Interviewer: This site mixes exposed hydrophobic side chains with acidic and basic ones, so a binder has to cover a greasy patch without stranding the charges around it. The target is a putative nucleic acid-binding protein with a PIN domain, from Hyphomicrobiales, and the binder is a nanobody.

The target: MKVLADTSIWIDHFRRTDGRLAGLLDHGDIVIHPFVIGELLLGRVSKASDMLDELNLLPKATIASNSEVLEFIVKRKLSGLGIGCVDAHLLASTMLTVEATIWTRDKRLLAAARSLKLAADIQ

The starting nanobody: EVQLLESGGGLVQPGGSLRLSCAASGRTDRVIIMAWFRQAPGKERELVSEILLAGNADYADSVKGRFTISRDNSKNTLYLQMNSLKPEDTAVYYCNAIRMSASGDIDYWGQGTLVTVSS

The two are predicted to dock like this:
């Protein structure tokens, strides 16, 4: 089982190490999305190049294209749920990634992930 | 394109078991959902079960607890384990795959495999 951790999970981990994320990383069960990398880099004051290098070592999610995500938003009725465009990209890419679920602490993204049966079984 | 080939159908007595297989080939890299449908004589095609790449599955109420869908991603193969078979399970079973695309989801279908449950 692969887990795509969203930006909220990574931010919390950088503030206070999360043993669950660390365990998944050690077992090679974390996949990363380029948009999560981008959001993390934009939040950096320094050492962004080091962070990019480290995150690029992780296995990548299968990436949904912009056009695929637009169709996905309409087909899966994601409008009005209070999630952002990056969130929609993460959900679509999770559905495309073999044996993957999404892990988030954002309540609205979690609800959307659950409705799509993509939510990881992690607190 | 995605090609789907079903196998494993046959004649079985009530209470028996069968395992259906569906081999997928071609452009399988963007297939997000695989499913089994069935069509009994004189009836419309109906969803039996579907499964996501994550392994999360749904079942029609009529087969829940008796049928198990699974997929082997390394072999690009979908399975349906059918236990406690009943005469009403008699149908042609079709493999279905849904491929994500820039123009919307694309459905692909196999030719079907016949399951006959008869005493």
């Amino acid at each position: 089982m692969k887990v795509l951790a969203d930006t909220s999970i990574w931010i919390d981990h950088f503030r206070r190490t999360d043993g669950r994320l660390a365990g998944l990383l050690d077992h090679g069960d974390i996949v990363i999305h380029p948009f999560v990398i981008g959001e993390l880099l934009l939040g950096r004051v320094s050492k962004a190049s080091d962070m990019l290098d480290e995150l690029n070592l992780l296995p990548k999610a299968t990436i949904a294209s912009n056009s695929e995500v637009l169709e996905f938003i309409v087909k899966r009725k994601l409008s009005g749920l209070g999630i952002g465009c990056v969130d929609a990209h993460l959900l679509a890419s999770t559905m495309l990634t073999v044996e993957a679920t999404i892990w988030t602490r954002d309540k609205r993204l979690l609800a959307a992930a659950r409705s799509l049966k993509l939510a990881a079984d992690i607190q | 394109e995605v090609q789907l080939l079903e196998s494993g159908g046959g004649l079985v007595q009530p209470g028996g078991s069968l395992r259906l297989s569906c081999a997928a080939s071609g452009r399988t890299d963007r297939v997000i959902i695989m499913a089994w449908f069935r069509q009994a004589p004189g009836k419309e095609r109906e969803l039996v079960s579907e499964i996501l790449l994550a392994g999360n599955a749904d079942y029609a109420d009529s087969v829940k607890g008796r049928f198990t869908i699974s997929r082997d991603n390394s072999k690009n193969t979908l399975y349906l384990q059918m236990n406690s078979l009943k005469p009403e399970d008699t149908a042609v079973y079709y493999c279905n795959a849904i491929r994500m695309s820039a123009s919307g989801d694309i459905d692909y279908w196999g030719q079907g495999t016949l399951v006959t449950v008869s005493s």

How do they meet?

Designer: All structures and outcomes here are computed, with nothing measured experimentally. Numbering runs sequentially along each chain, without an antibody scheme. The binder's CDR1 and CDR3 loops meet target helices bearing Glu68, Phe72, Arg76 and Leu96, while CDR2 lies against target Glu99 and Lys117. Every swap is made in the binder, on the best design so far, called the baseline.

Interviewer: Take phenylalanine in place of both Leu52 and Leu53. Leu52 rests on target Leu118; Leu53 lies against target Leu96 and Val98 and shares a backbone hydrogen bond with Glu99. How does binding compare with the start?

Designer: It is predicted to be far worse, with no reliable bound arrangement. The rings may be too bulky, though either swap could be responsible. Both leucines stay.

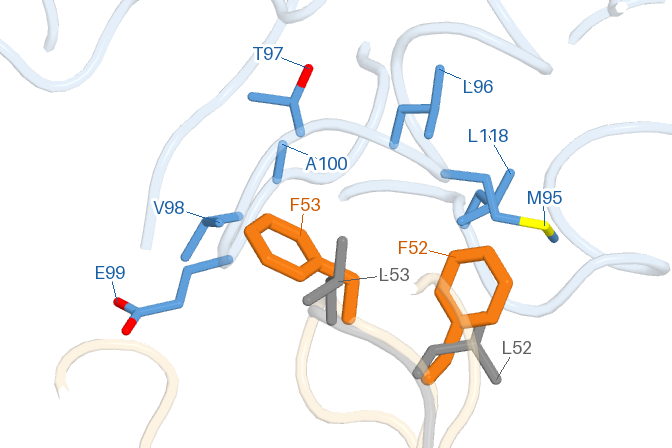
Phenylalanine in place of Leu52 and Leu53, overlaid on the earlier pose near target Leu96, Val98 and Leu118, with old side chains gray, new ones orange and target residues blue. Dashes in these pictures mark polar contacts in a single prediction; the text counts only contacts that most of the models share.

Interviewer: I'm curious whether lysine in place of Ser103, which grazes target Glu71, leaves the target more firmly bound.

Designer: No, about as firmly, by prediction. Lysine also only grazes Glu71, so the opposite charges apparently form no useful pair. The baseline keeps serine.

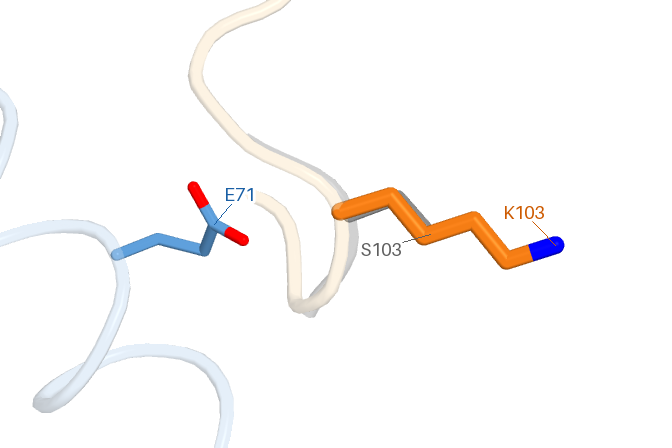
Lysine in place of Ser103, beside target Glu71.

Interviewer: Gly104 also brushes target Glu71. Does asparagine in its place improve binding?

Designer: No, predicted binding is worse. Asparagine skims target Glu71 and Lys75, and binder Ala102 settles against target Ser67. Those contacts don't explain the loss; perhaps the loop needs glycine's flexibility. Glycine stays.

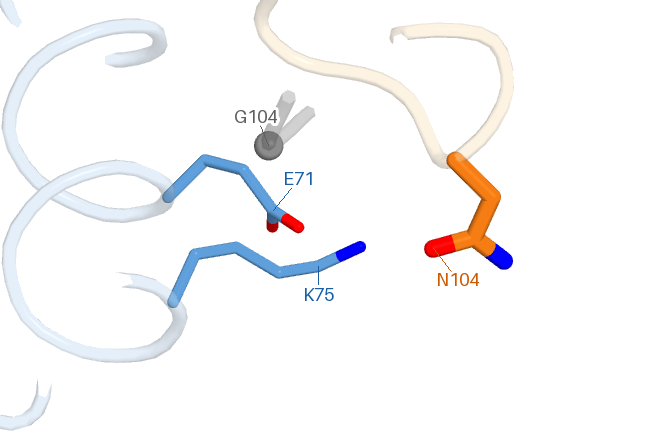
Asparagine in place of Gly104 near target Glu71 and Lys75, with the old binder overlaid on the new pose.

Interviewer: Could isoleucine in place of Ala54, which rests on target Glu99, and histidine in place of Gly104, by target Glu71, cost some grip?

Designer: Yes, the modelled grip loosens greatly, and no dependable pose emerges. Crowding in either loop is plausible, and neither swap is kept.

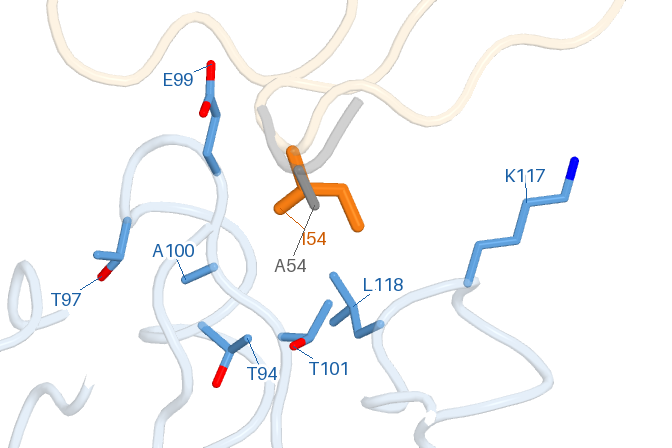
Isoleucine in place of Ala54, near target Glu99, Ala100 and Thr101.

Interviewer: Now methionine in place of Leu52, phenylalanine in place of Ser101 and serine in place of Gly104. On the target, Leu52 meets Leu118, Ser101 skims Glu68 and Glu71, and Gly104 skims Glu71. How does this design compare?

Designer: Far worse than the baseline in the prediction, so it is dropped. With three swaps and no trustworthy structure, the cause stays open.

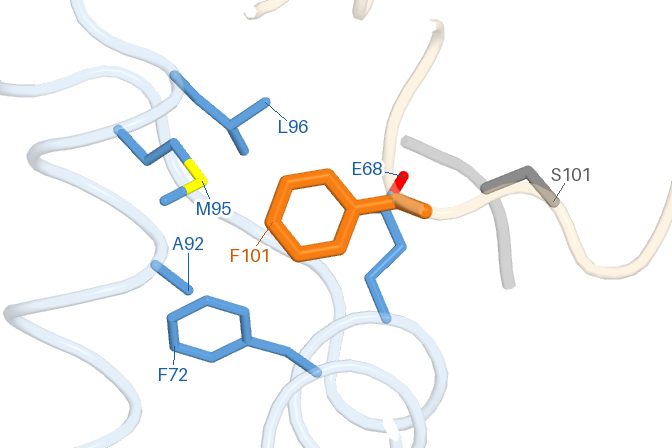
Phenylalanine in place of Ser101, with target Glu68, Phe72 and Leu96.

Interviewer: Would tyrosine in place of Gly104 alone, at that light contact with target Glu71, hold the target more firmly?

Designer: No, much less firmly, as computed, and without a convincing pose. Asparagine also loses here, which suggests that this part of CDR3 needs glycine's small size or the backbone angles it permits. The baseline stands.

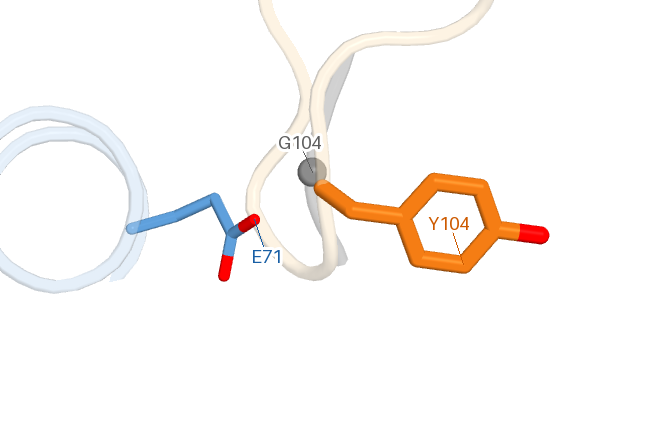
Tyrosine in place of Gly104, beside target Glu71.

Interviewer: Leu53 sits on target Leu96 and Val98, and Ala102 brushes target Ser67, Glu68 and Glu71. Does tryptophan in place of Leu53, with asparagine in place of Ala102, improve binding?

Designer: No, predicted binding falls sharply, and the binder cannot be placed reliably. Tryptophan might disrupt the backbone bond to target Glu99, but its effect isn't isolated. Both swaps are discarded.

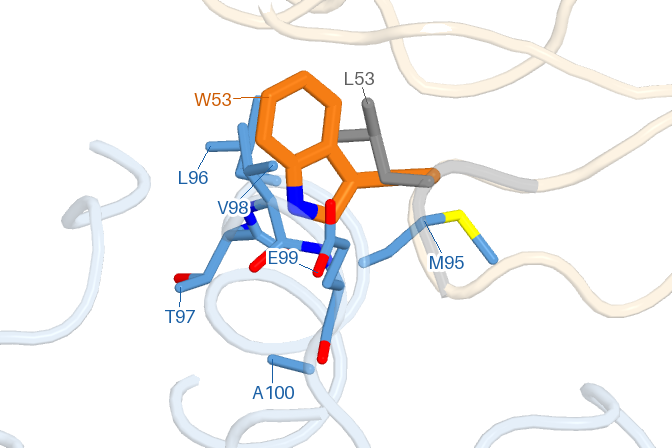
Tryptophan in place of Leu53, overlaid on the earlier pose near target Leu96, Val98 and Glu99.

Interviewer: Could serine in place of Ala54, against target Glu99, weaken the grip?

Designer: No, the predicted grip tightens, and this becomes the baseline. Serine lightly touches target Glu99, Ala100, Thr101 and Lys117. A small hydroxyl may suit these polar surroundings, though no specific hydrogen bond accounts for the gain.

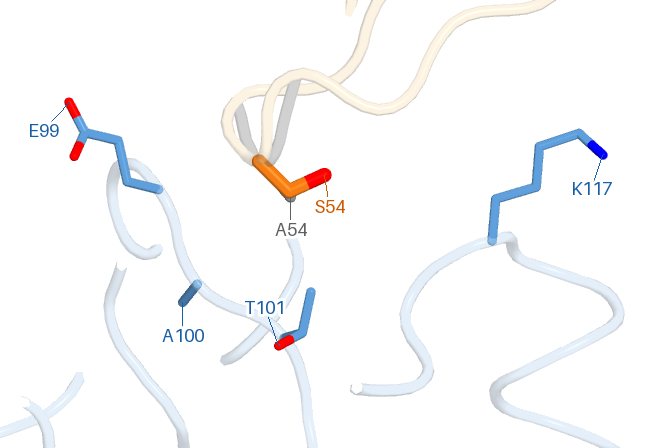
Serine in place of Ala54, among target Glu99, Ala100, Thr101 and Lys117.

Interviewer: Met100 lies against target Glu68, Phe72 and Leu96, and Asp105 forms a salt bridge with target Arg76. With arginine in place of Met100 and serine in place of Asp105, how does binding compare?

Designer: It is computed to be far worse, with no credible pose, so the baseline holds. One swap brings charge to a largely hydrophobic patch and the other removes a charge pair; either could be costly.

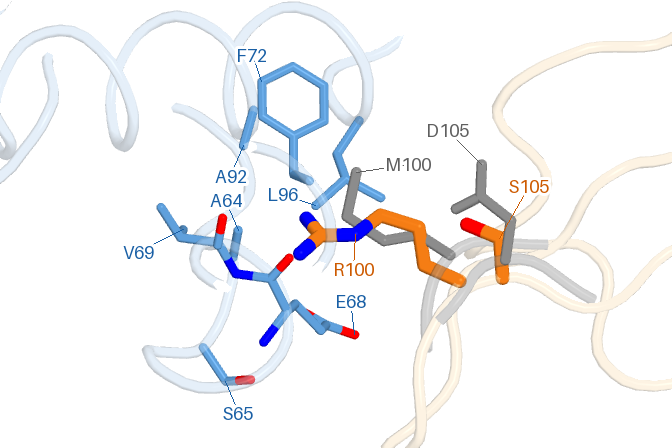
Arginine in place of Met100 and serine in place of Asp105, overlaid on the earlier pose with target Glu68, Phe72 and Leu96.

Interviewer: Consider tyrosine in place of Ser54, which skims the target around Glu99, and leucine in place of Asp58, which makes a salt bridge with target Lys117. Is the target held more firmly?

Designer: No, far less firmly in the model, and the placement is uncertain. Tyrosine may not fit, and leucine cannot balance lysine's charge. Neither carries forward.

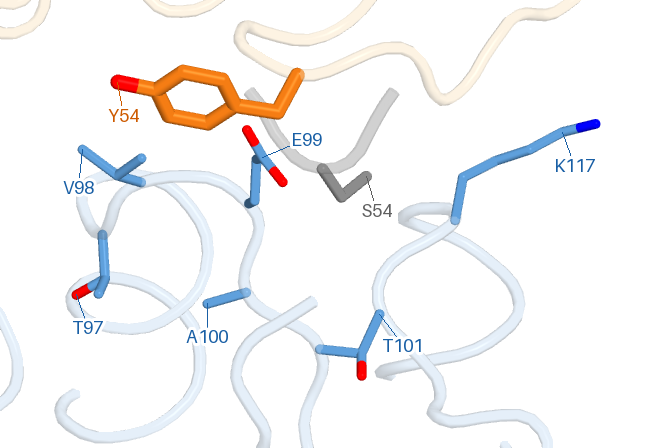
Tyrosine in place of Ser54, near target Glu99, Thr101 and Lys117.

Interviewer: Does binding improve with alanine in place of Ser54, by target Glu99 and Lys117, plus threonine in place of Ala57, which has no lasting target contact?

Designer: No, it is predicted to drop steeply. Alanine brushes target Glu99, Ala100 and Thr101, threonine finds no steady partner, and binder Asn56 gains contact with target Lys117. Undoing the serine may contribute, but these contacts don't explain so large a loss. The baseline is unchanged.

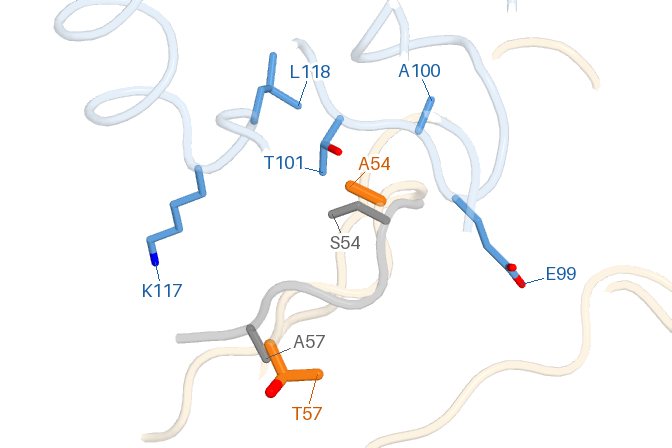
Alanine in place of Ser54 and threonine in place of Ala57, with target Glu99, Thr101 and Lys117.

Interviewer: Could phenylalanine in place of Leu53, on target Leu96 and Val98, and aspartate in place of Ser101, near target Glu68 and Glu71, cost some grip?

Designer: Yes, a great deal, by prediction, leaving no well-defined complex. The ring may crowd its neighbours, or the glutamates may repel aspartate. This design is set aside.

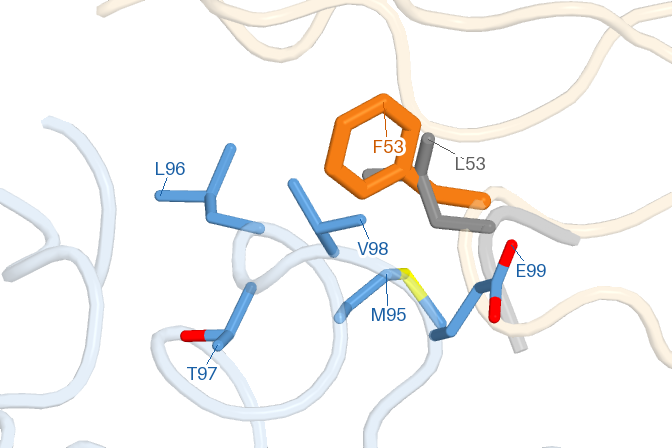
Phenylalanine in place of Leu53, near target Leu96, Val98 and Glu99.

Interviewer: Now alanine in place of Ser54, arginine in place of Asn56 and serine in place of Ala102. On the target, Ser54 skims the Glu99 region, Asn56 hydrogen-bonds to the Lys117 backbone, and Ala102 brushes Ser67, Glu68 and Glu71. How does this compare?

Designer: It is predicted to bind better, and all three swaps enter the baseline. Arginine lies along target Lys117, hydrogen-bonds to the backbones of Lys117 and Ala119, and forms a salt bridge with Asp121. Binder Ala54 and Ser102 make only light contacts. Arginine's reach and charge are the likeliest explanation, though no design tests it alone.

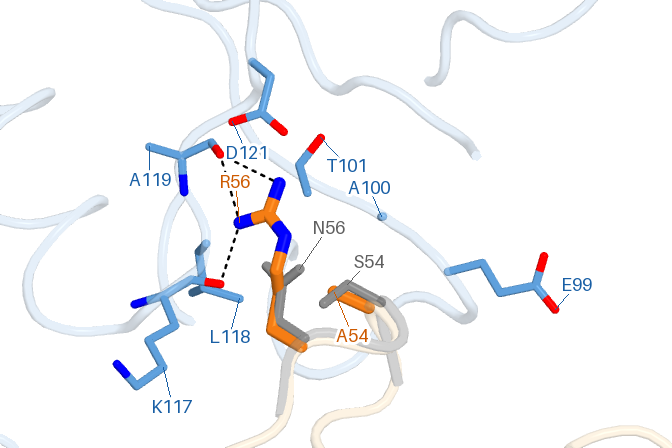
Arginine in place of Asn56 and alanine in place of Ser54, with target Glu99, Lys117, Ala119 and Asp121.

Interviewer: Take glutamine in place of Arg30, glutamate in place of Ile33 and valine in place of Leu52. Arg30 pairs with target Glu68, bonds to the Ile63 backbone and rests on Leu96. Ile33 grazes target Arg76, and Leu52 now leans on target Lys117. I wonder whether the hold is firmer.

Designer: No, the computed hold is far weaker, so the baseline stays. Glutamine hydrogen-bonds to target Glu68 and still meets Leu96, but the salt bridge and backbone bond disappear. Valine keeps the Lys117 contact. Binder Glu33 and Glu50 gain salt bridges to target Arg76 and Lys117 respectively, and binder Met100 reaches target Ala92. These additions may not repay the loss of Arg30, though any of the swaps could be at fault.

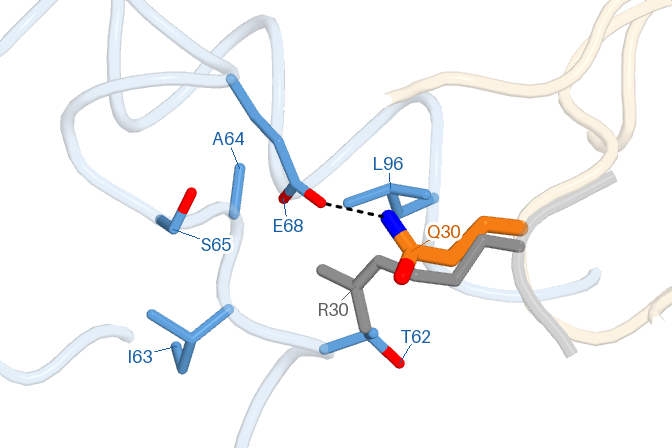
Glutamine in place of Arg30, near target Ile63, Glu68 and Leu96.

Interviewer: Leu53 covers target Leu96 and Val98, while Ser101 and Ser102 skim target Glu68 and Glu71. Does binding improve with tyrosine in place of both Leu53 and Ser101, and glutamate in place of Ser102?

Designer: No, expected binding is much worse, with no reliable pose, and nothing is kept. Every design with an aromatic at binder position 53 has lost, though always alongside other swaps. Added acid near the target's glutamates may also hurt.

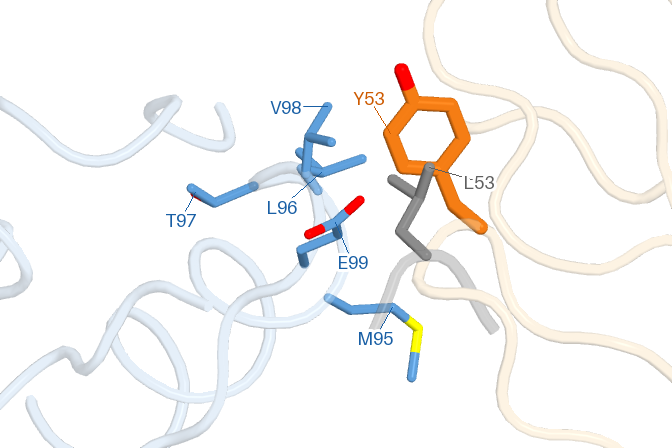
Tyrosine in place of Leu53, near target Leu96, Val98 and Glu99.

Interviewer: Gly55 makes no consistent target contact. Could leucine in its place loosen the grip?

Designer: Yes, the predicted grip loosens greatly, and the baseline keeps glycine. There is no dependable structure to explain why; perhaps CDR2, with its present residues, cannot accommodate the side chain.

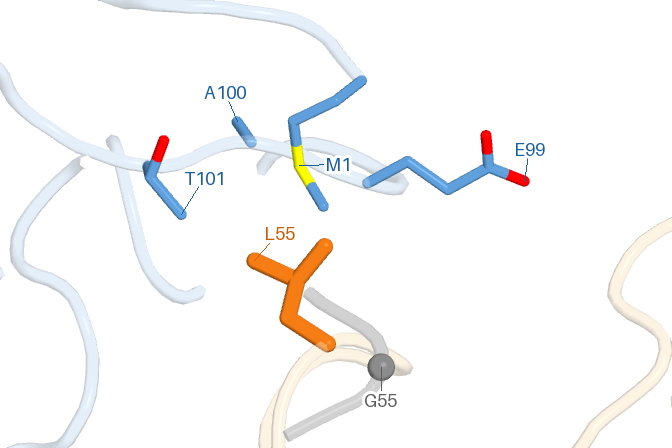
Leucine in place of Gly55, overlaid on the earlier pose near target Met1, Glu99 and Thr101.

Interviewer: Ala54 lightly touches target Met1, Glu99, Ala100 and Thr101, and Ser103 grazes target Glu71. With leucine in place of Ala54 and arginine in place of Ser103, how does binding compare?

Designer: It is modelled as far worse, with no trustworthy placement, so neither swap is kept. Lysine at binder position 103 makes little difference, which points suspicion at the leucine. Designs with isoleucine or tyrosine at 54 also lose, so space there may be tight, though none of these swaps is tested alone.

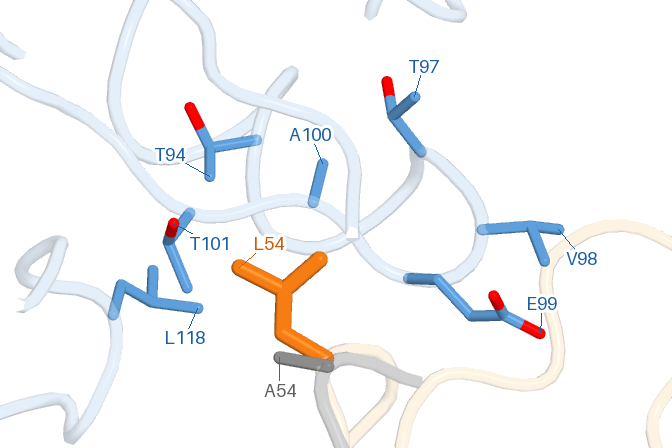
Leucine in place of Ala54, overlaid on the earlier pose near target Glu99, Ala100 and Thr101.

Interviewer: Does asparagine in place of Leu52, which leans on target Lys117, with leucine in place of Gly55, which lacks a steady partner, leave the target more firmly bound?

Designer: Yes, more firmly by prediction, and both swaps join the baseline. Asparagine hydrogen-bonds to the backbone of target Lys117, leucine settles on target Glu99, and binder framework residue Asn73 gains a hydrogen bond to Glu99. Since Leu55 alone does so poorly, its effect seems to depend on position 52. Perhaps the smaller, polar asparagine anchors the loop in a shape that leaves room for leucine. Asparagine alone is untested.

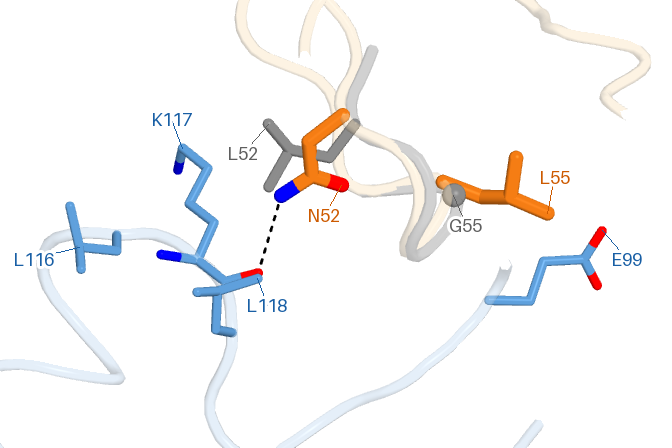
Asparagine in place of Leu52 and leucine in place of Gly55, with target Glu99, Lys117 and Leu118.

Interviewer: Which design comes out best?

Designer: That last one, which is predicted to bind far better than the start and has a confidently modelled interface. It differs from the start by Asn52, Leu55, Arg56 and Ser102.

Its sequence: EVQLLESGGGLVQPGGSLRLSCAASGRTDRVIIMAWFRQAPGKERELVSEINLALRADYADSVKGRFTISRDNSKNTLYLQMNSLKPEDTAVYYCNAIRMSSSGDIDYWGQGTLVTVSS

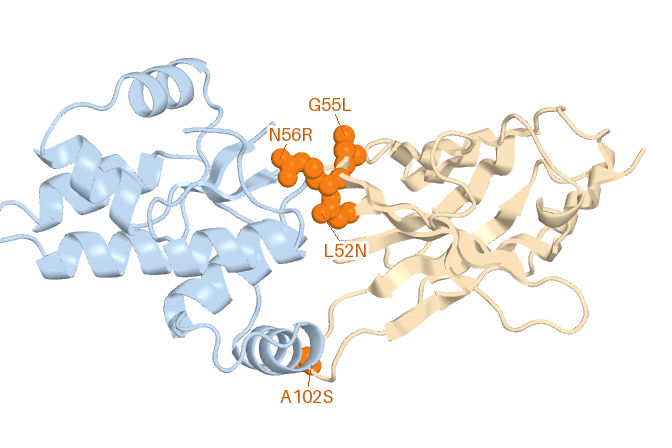
The whole final complex, with the target pale blue, the binder pale orange and the side chains that differ from the start as orange spheres.

Interviewer: So what does this target want from a binder?

Designer: The predictions favor a nonpolar centre ringed by matched charges. Binder Ile32, Leu53 and Met100 cover the patch around target Leu96, and Leu53 adds its backbone bond to target Glu99. Around them, binder Arg30, Arg56 and Asp105 pair with target Glu68, Asp121 and Arg76 respectively. Hydrogen-bonding side chains at binder positions 52 and 56 hold the backbone of target Lys117, with binder Asp58 alongside.

In the binder's loops, they also favor alanine or serine at 54, glycine at 104, and leucine at 55 only together with Asn52. They argue against aromatics at 53, bulk at 54, new acids at 101 or 102 beside the target's glutamates, and giving up Arg30, Asp58, Met100 or Asp105, though each of those cautions rests on designs with several swaps at once.